Interviewer: The target is a C-type lysozyme inhibitor domain-containing protein from Cyanophyceae, possibly just one domain of it.

Target sequence: MKIIRCFSQATAMFVFLTLTMILGLNANLKVEAHSVCGLKKETAAFKTKSYLVTICPGEASFQLILTYHDGTGYKRIPVQQEGRRFRGSDGKNNYIIDRQVFVIGTDGKQPIREVVLESR

Starting nanobody, numbered sequentially along the chain: QVQLQESGGGLEQPGGSLRLSCATSGVLSRFLLTGWYRQAPGKQRELVATFDRLGRTDYADFVEGRFTISRDNAKNTVYLQMNGLRPEDTAVYYCHALEPTGGSVDLIKYWGQGTQVTVSS

Here is the predicted structure of the unmutated complex.
Amino acid sequence: MKIIRCFSQATAMFVFLTLTMILGLNANLKVEAHSVCGLKKETAAFKTKSYLVTICPGEASFQLILTYHDGTGYKRIPVQQEGRRFRGSDGKNNYIIDRQVFVIGTDGKQPIREVVLESR
Amino acid sequence: QVQLQESGGGLEQPGGSLRLSCATSGVLSRFLLTGWYRQAPGKQRELVATFDRLGRTDYADFVEGRFTISRDNAKNTVYLQMNGLRPEDTAVYYCHALEPTGGSVDLIKYWGQGTQVTVSS
Repeated sequence: MKIIRCFSQATAMFVFLTLTMILGLNANLKVEAHSVCGLKKETAAFKTKSYLVTICPGEASFQLILTYHDGTGYKRIPVQQEGRRFRGSDGKNNYIIDRQVFVIGTDGKQPIREVVLESR
Repeated sequence: QVQLQESGGGLEQPGGSLRLSCATSGVLSRFLLTGWYRQAPGKQRELVATFDRLGRTDYADFVEGRFTISRDNAKNTVYLQMNGLRPEDTAVYYCHALEPTGGSVDLIKYWGQGTQVTVSS
């Protein structure tokens, strides 16, 4: 029956064309890395009133990159993921960040607490 | 508007050395990350080396200890010392820098025009 032969050839050509389009599209859609994480793909980024907080992969732990919006400060703090949040310390301060809030705690002081305004 | 200008490329033999320079019109110590990318014919641009604001350096695995990134903040210049050159290092090398926008999770990205490095086979 000639219908089976025609259907089989059309199916093979359609699959070949769709595979070529998918591969070509994927090759053209690669996005160059462009974060403070450099060679590592950024895990997350958060904006607050005062800070840009970026989470980078690390060898033994994640790294929190803390930047002041006015350019006055820059820190790199080891952090661990605890569910949807990251927590760590630089020895003096304790840091917590998630999609809702950024907290800097210092022994004997009121914590700095800022709402997350933008994240990715 | 920050501008980046690369220099120091050229033709070299395998095992040879080159020093690339990237002069910046901005204040080098203000960038969050500065680095070198390369692009060989028919390949995607790939990161070679970075220098962060704290002076930490990082290198792609293919560098294998042969390249060294450095900076001179007084001259607003970033360097890439390239030793033990191989034919596979043939590419256009681009200087790259990141700057905060002052209120966004996105960063401002700057690129130089590139400098050609050719290592004979």

All structures and binding effects here are model predictions, not experimental findings.

What is the expected binding outcome of S104A, in the nanobody's CDR3?

Designer: Probably much weaker binding, so the starting design remains the baseline. Ser104 only grazes the target's Lys47, Leu52 and Glu118, yet without its hydroxyl the binder cannot be placed with confidence. Such light contacts don't explain the loss.

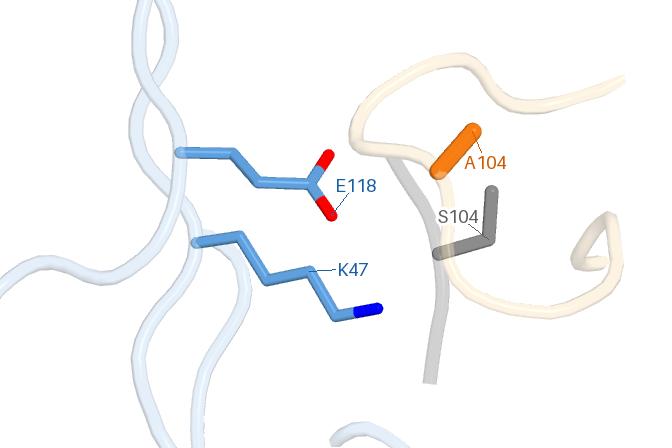
S104A near target Lys47 and Glu118, with the old side chain gray, the new one orange and target residues blue. Throughout, dashed lines are the polar contacts of just the one model drawn; the text counts only contacts that most of the models share.

Interviewer: What is predicted for R53V, in CDR2?

Designer: Decline, and a steep one. Arg53 hydrogen-bonds to the backbone of target Gly71 and lies against target Tyr74. Valine is short and has no side-chain donor, which may be why no reliable complex emerges.

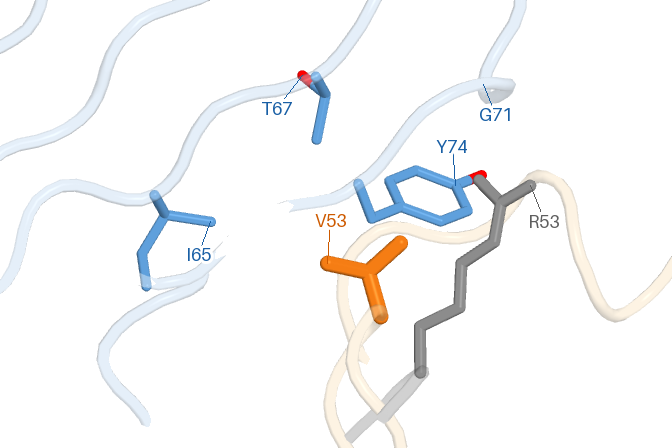
R53V with target Ile65, Thr67, Gly71 and Tyr74.

Interviewer: Does its neighbor's mutation, D52L, make a predicted stronger binder, a weaker one, or no change?

Designer: A far weaker one. Asp52 has only marginal contact with target Tyr74, and the leucine variant's position is uncertain. The aspartate might help shape CDR2, but the contacts don't settle that.

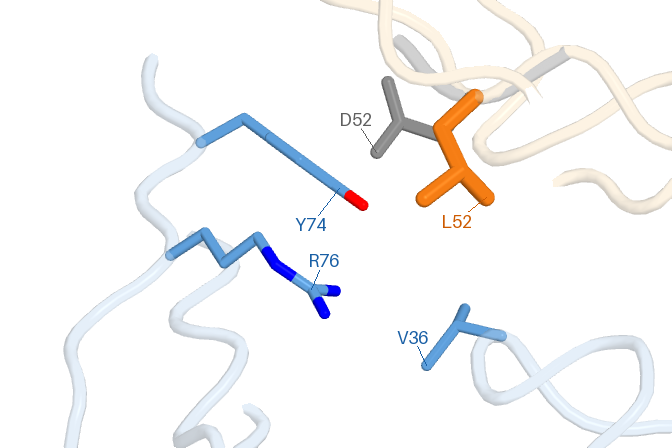
D52L overlaid on the baseline pose, with target Val36, Tyr74 and Arg76.

Interviewer: What should we expect from S104G?

Designer: Probably greatly diminished binding, with no dependable model of the complex. Glycine and alanine both lack serine's hydroxyl, so that group may support the loop in a way its faint target contacts don't reveal.

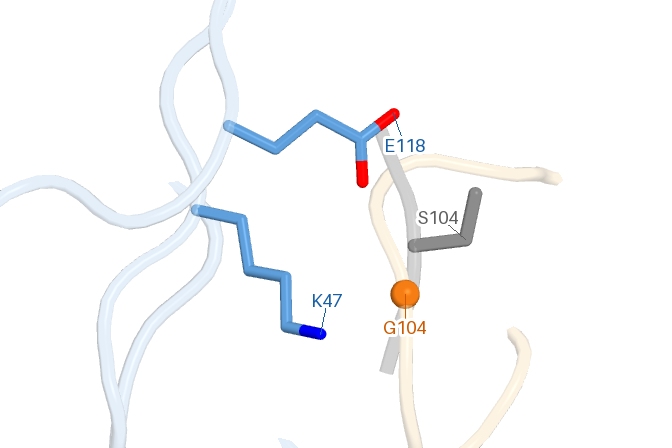
S104G overlaid on the baseline pose, with target Lys47 and Glu118.

Interviewer: How would you sum up the prediction for V105Y, in CDR3?

Designer: A sharp decline. Val105 nestles among target Ala45, Phe46, Lys47, Leu52, Glu118 and Arg120, and its backbone hydrogen-bonds to that arginine. With tyrosine there is no convincing fit. A long, rigid ring may be hard to accommodate while keeping the backbone in place.

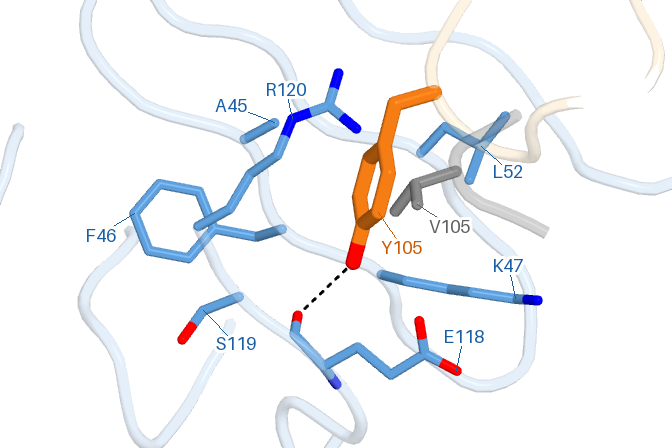
V105Y with target Ala45, Phe46, Lys47, Leu52 and Glu118 through Arg120.

Interviewer: Where does G103S, in the same loop, fall: stronger, weaker or unchanged?

Designer: Much weaker, by prediction. Gly103 makes a backbone hydrogen bond to target Lys47, and the serine variant finds no clear binding position. Glycine permits close approaches and backbone angles that other residues resist, and this bond may depend on that freedom.

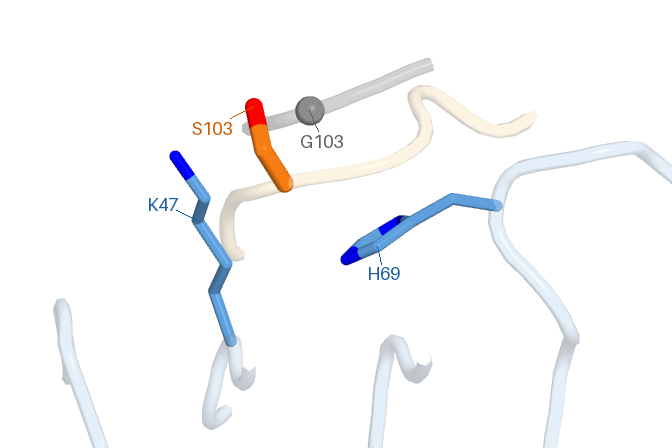
G103S overlaid on the baseline pose, with target Lys47 and His69.

Interviewer: What is the likely effect of T50Q, in CDR2?

Designer: A large drop in predicted binding. Thr50 just brushes target Gly38, and glutamine leaves the pose unresolved. The longer side chain could crowd this spot, though that is only a guess.

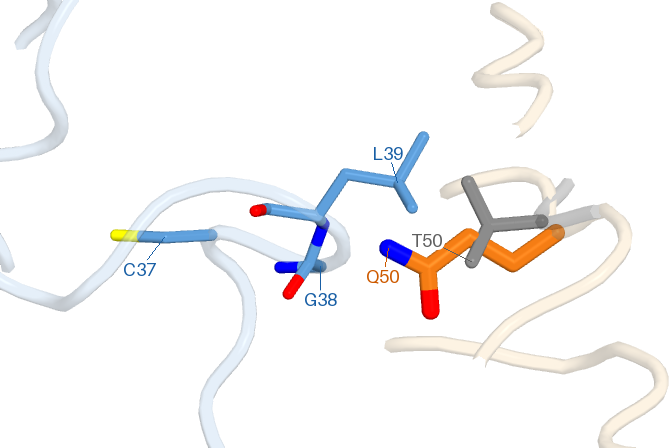
T50Q overlaid on the baseline pose, with target Cys37, Gly38 and Leu39.

Interviewer: Give me a short forecast for D52Y.

Designer: Severe decline. A ring might in principle turn Asp52's glancing contact with target Tyr74 into stacking, but no trustworthy pose appears. Leucine and tyrosine both add bulk and remove a negative charge, and either change could be responsible.

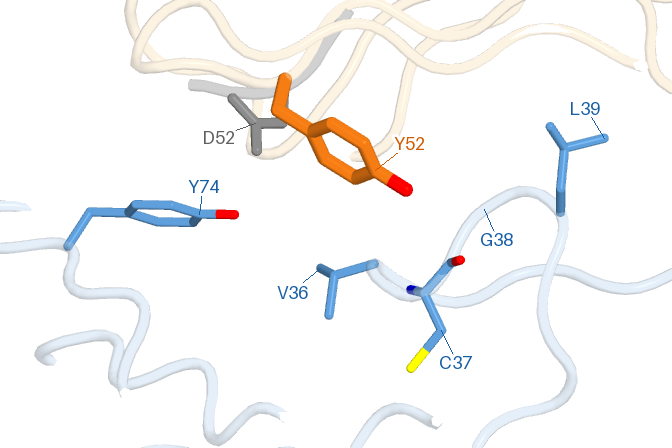
D52Y overlaid on the baseline pose, with target Val36 through Leu39 and Tyr74.

Interviewer: Which bin does R53G go in: stronger, weaker or no change?

Designer: Predicted weaker, by a wide margin, and without a credible pose. Glycine removes the side chain that reaches target Gly71 and covers target Tyr74. Together with valine, it suggests that this position needs length, a hydrogen-bond donor, or both.

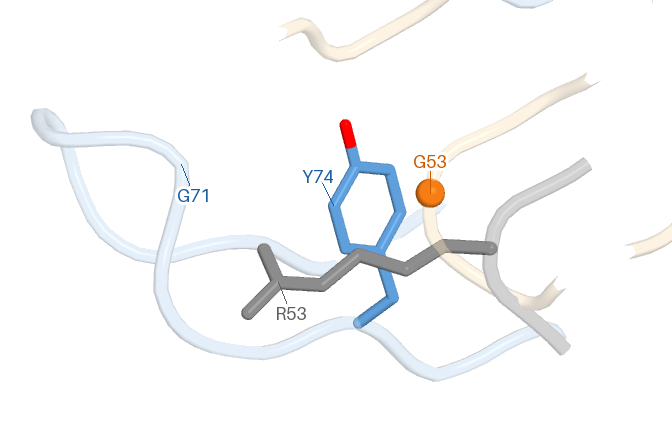
R53G with target Gly71 and Tyr74.

Interviewer: What binding outcome is expected for V105W?

Designer: Probably diminished binding, though less drastically than with tyrosine. Trp105 keeps valine's packing partners on the target, adds Ser119 and hydrogen-bonds to Glu118. But the backbone bond to target Arg120 disappears, as does the salt bridge between that arginine and binder Asp106. I infer that the ring displaces the loop, costing more than the extra contacts repay. The starting design is still the baseline.

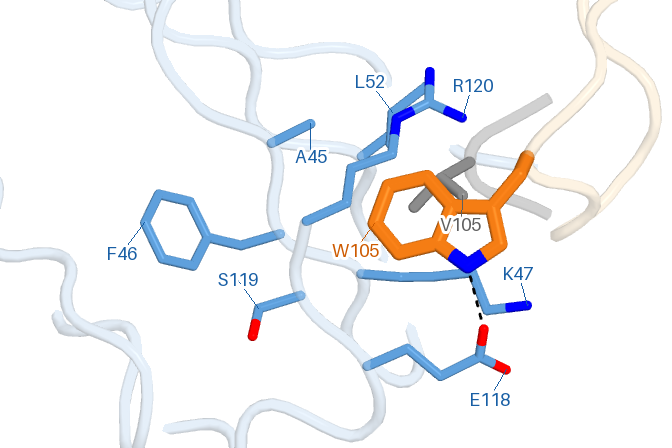
V105W, with the baseline overlaid on the variant's pose, among target Ala45 through Lys47, Leu52 and Glu118 through Arg120.

Interviewer: In brief, what is the predicted consequence of L32D, in CDR1?

Designer: A major decline. Leu32 rests on target Val36, Thr67 and Tyr74, a largely nonpolar patch. Aspartate would have to shed water there with no positive partner among those residues, which plausibly explains why the variant has no well-defined pose.

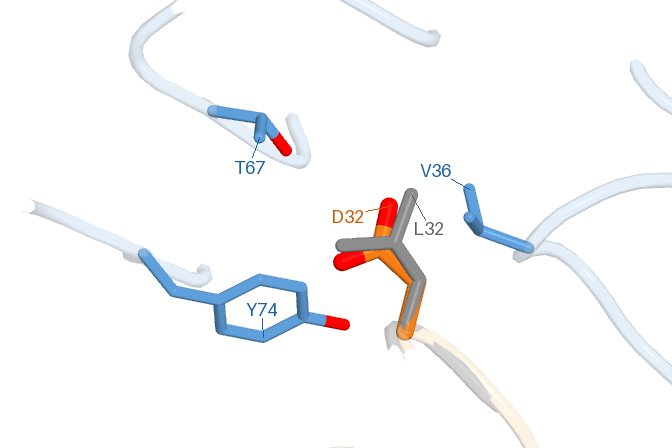
L32D overlaid on the baseline pose, with target Val36, Thr67 and Tyr74.

Interviewer: Is S104E modelled as stronger, weaker or the same?

Designer: Far weaker. Ser104 sits near both Lys47 and Glu118 of the target, so a glutamate could meet attraction or repulsion, but the pose is too uncertain to tell. Since alanine and glycine also fare badly, charge can't be the whole story. The position seems to prefer serine's small, polar side chain.

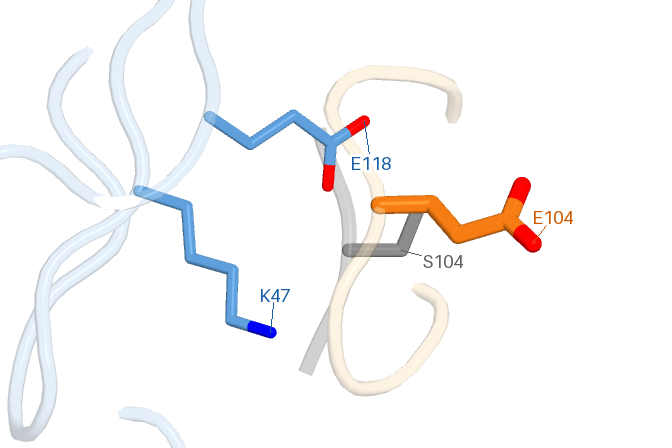
S104E overlaid on the baseline pose, with target Lys47 and Glu118.

Interviewer: What do you expect of L33S, in CDR1?

Designer: Probably reduced binding, so it isn't kept. Leu33 lightly touches target Ser35, Val36 and Gly38, whereas serine only skims target His34. The leucine may fill space or support its own loop, but contacts this faint offer little explanation.

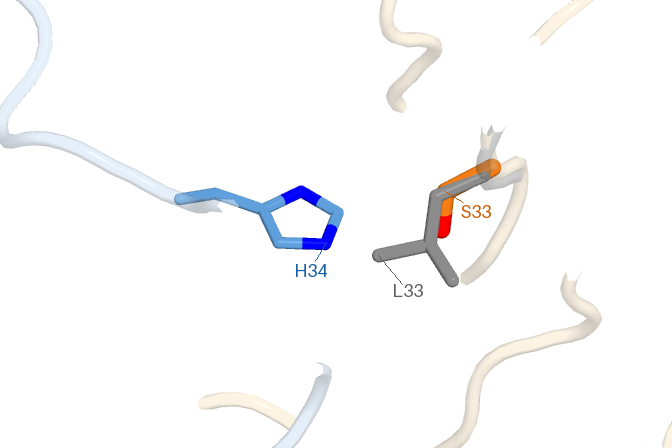
L33S, with the baseline overlaid on the variant's pose, beside target His34.

Interviewer: A verdict on the predicted effect of V105I?

Designer: Improvement, and it becomes the baseline. Ile105 retains target Ala45, Phe46, Lys47, Glu118 and Arg120, while exchanging Leu52 for Ser119. Farther away, binder Gln44 loses contact with target Lys30.

Unlike tryptophan, isoleucine preserves both the backbone bond to target Arg120 and the salt bridge from binder Asp106. It has valine's branch close to the backbone and just one more carbon, so it probably fills the site better without disturbing the loop.

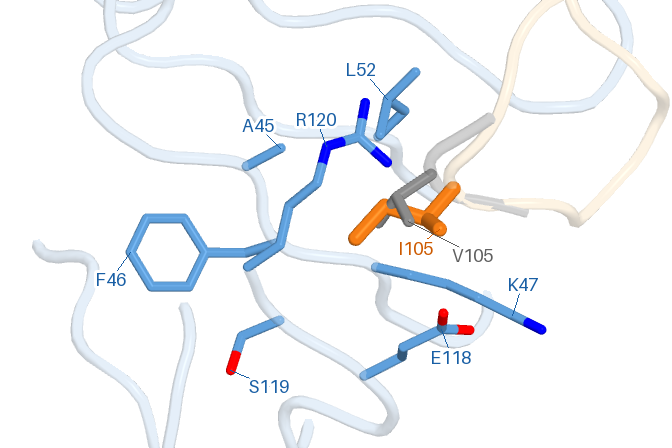
V105I with target Ala45, Phe46, Lys47, Leu52 and Glu118 through Arg120.

Interviewer: Against that baseline, is L107Y, also in CDR3, predicted to be stronger, weaker or unchanged?

Designer: Stronger, so the baseline now carries both V105I and L107Y. Leu107 packs against target Ser35 and Leu52. Tyrosine keeps those, adds packing with target Val36 and hydrogen-bonds to that residue's backbone. This site seems to suit a ring with a polar tip, which can cover surface and satisfy an exposed backbone group at once.

The surroundings adjust too: binder Tyr37 now packs against target His34, and binder Lys109 moves from that histidine to target Ala33.

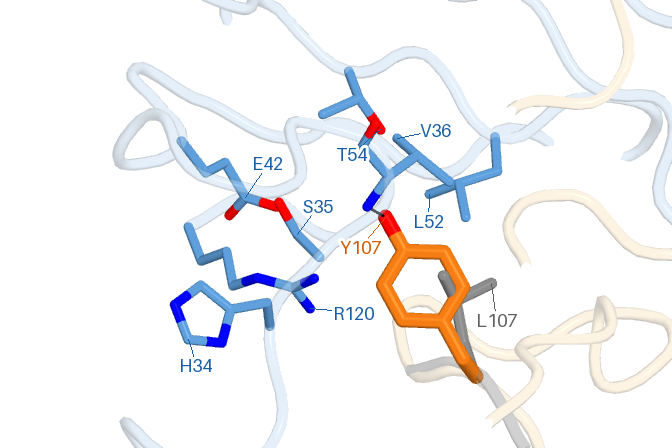
L107Y with target His34, Ser35, Val36, Glu42, Leu52, Thr54 and Arg120.

Interviewer: What is the expected outcome of R53G on this baseline?

Designer: Probably much poorer binding, so Arg53 stays. This time there is a pose to examine: the hydrogen bond to target Gly71 is gone, and Gly53 scarcely reaches target Tyr74. Binder Pro100 picks up target His69 and Asp70, while binder Lys109 loses target Ala33. Neither the new contacts nor the CDR3 mutations appear to make up for the arginine.

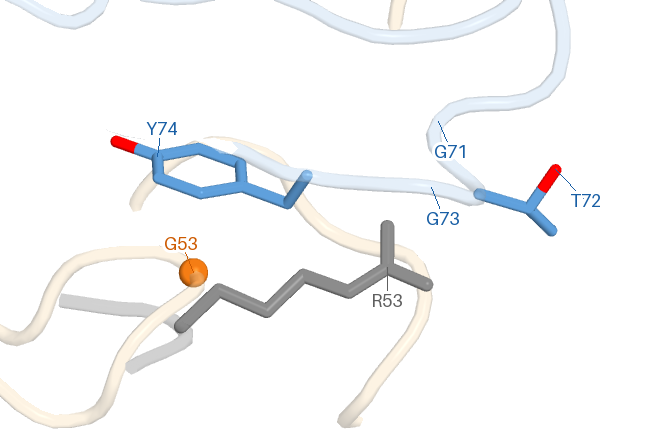
R53G with target Gly71, Thr72, Gly73 and Tyr74.

Interviewer: And the predicted consequence of L54A, in CDR2?

Designer: Decline, a large one, and the baseline stands. Leu54 leans on target Tyr74, and with alanine the complex cannot be modelled confidently. A lone methyl probably leaves too little nonpolar surface against that ring.

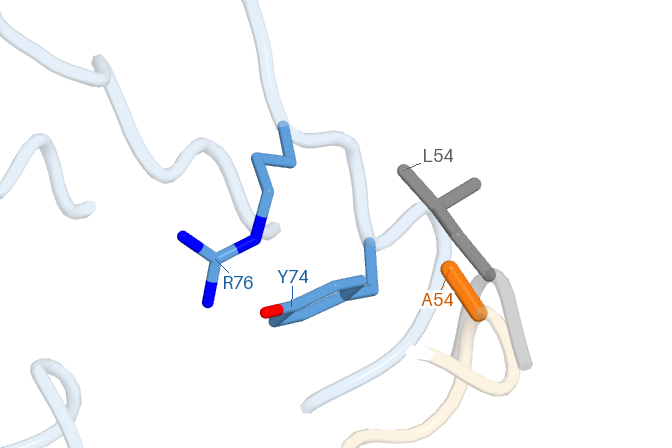
L54A with target Tyr74 and Arg76.

Interviewer: Which design is best overall?

Designer: The starting nanobody with V105I and L107Y. It is predicted to bind far better than the start, although confidence in its interface is only moderate.

Final sequence: QVQLQESGGGLEQPGGSLRLSCATSGVLSRFLLTGWYRQAPGKQRELVATFDRLGRTDYADFVEGRFTISRDNAKNTVYLQMNGLRPEDTAVYYCHALEPTGGSIDYIKYWGQGTQVTVSS

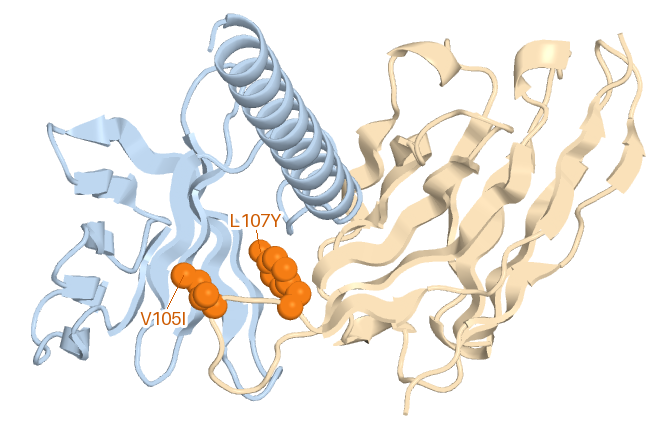
The final complex, with the target pale blue, the binder pale orange and the side chains that differ from the start as orange spheres.

Interviewer: What does this target want from a binder?

Designer: The predictions favor a CDR3 that fits the target's strands while keeping its polar links. That means glycine at binder position 103 for the backbone bond to target Lys47, serine at 104, and a branched aliphatic residue at 105, with isoleucine the best tried. Both Ile105's backbone and Asp106's charge engage target Arg120. At binder position 107, tyrosine supplies packing and a hydrogen bond to target Val36.

They also favor covering target Tyr74 with nonpolar leucines at binder positions 32 and 54, plus Arg53, which reaches the backbone of target Gly71. Binder Tyr37, Leu47, Asp58 and Leu98 add contacts along the target's stretch from Glu32 to Lys40, though no variant tests them.

The things to avoid in the binder are aromatic bulk at 105, a negative charge at 32, and shorter side chains at 53 or 54. Light contact is also no sign that a position is free to change: every replacement tried for binder Leu33, Thr50, Asp52 and Ser104 lowers predicted binding.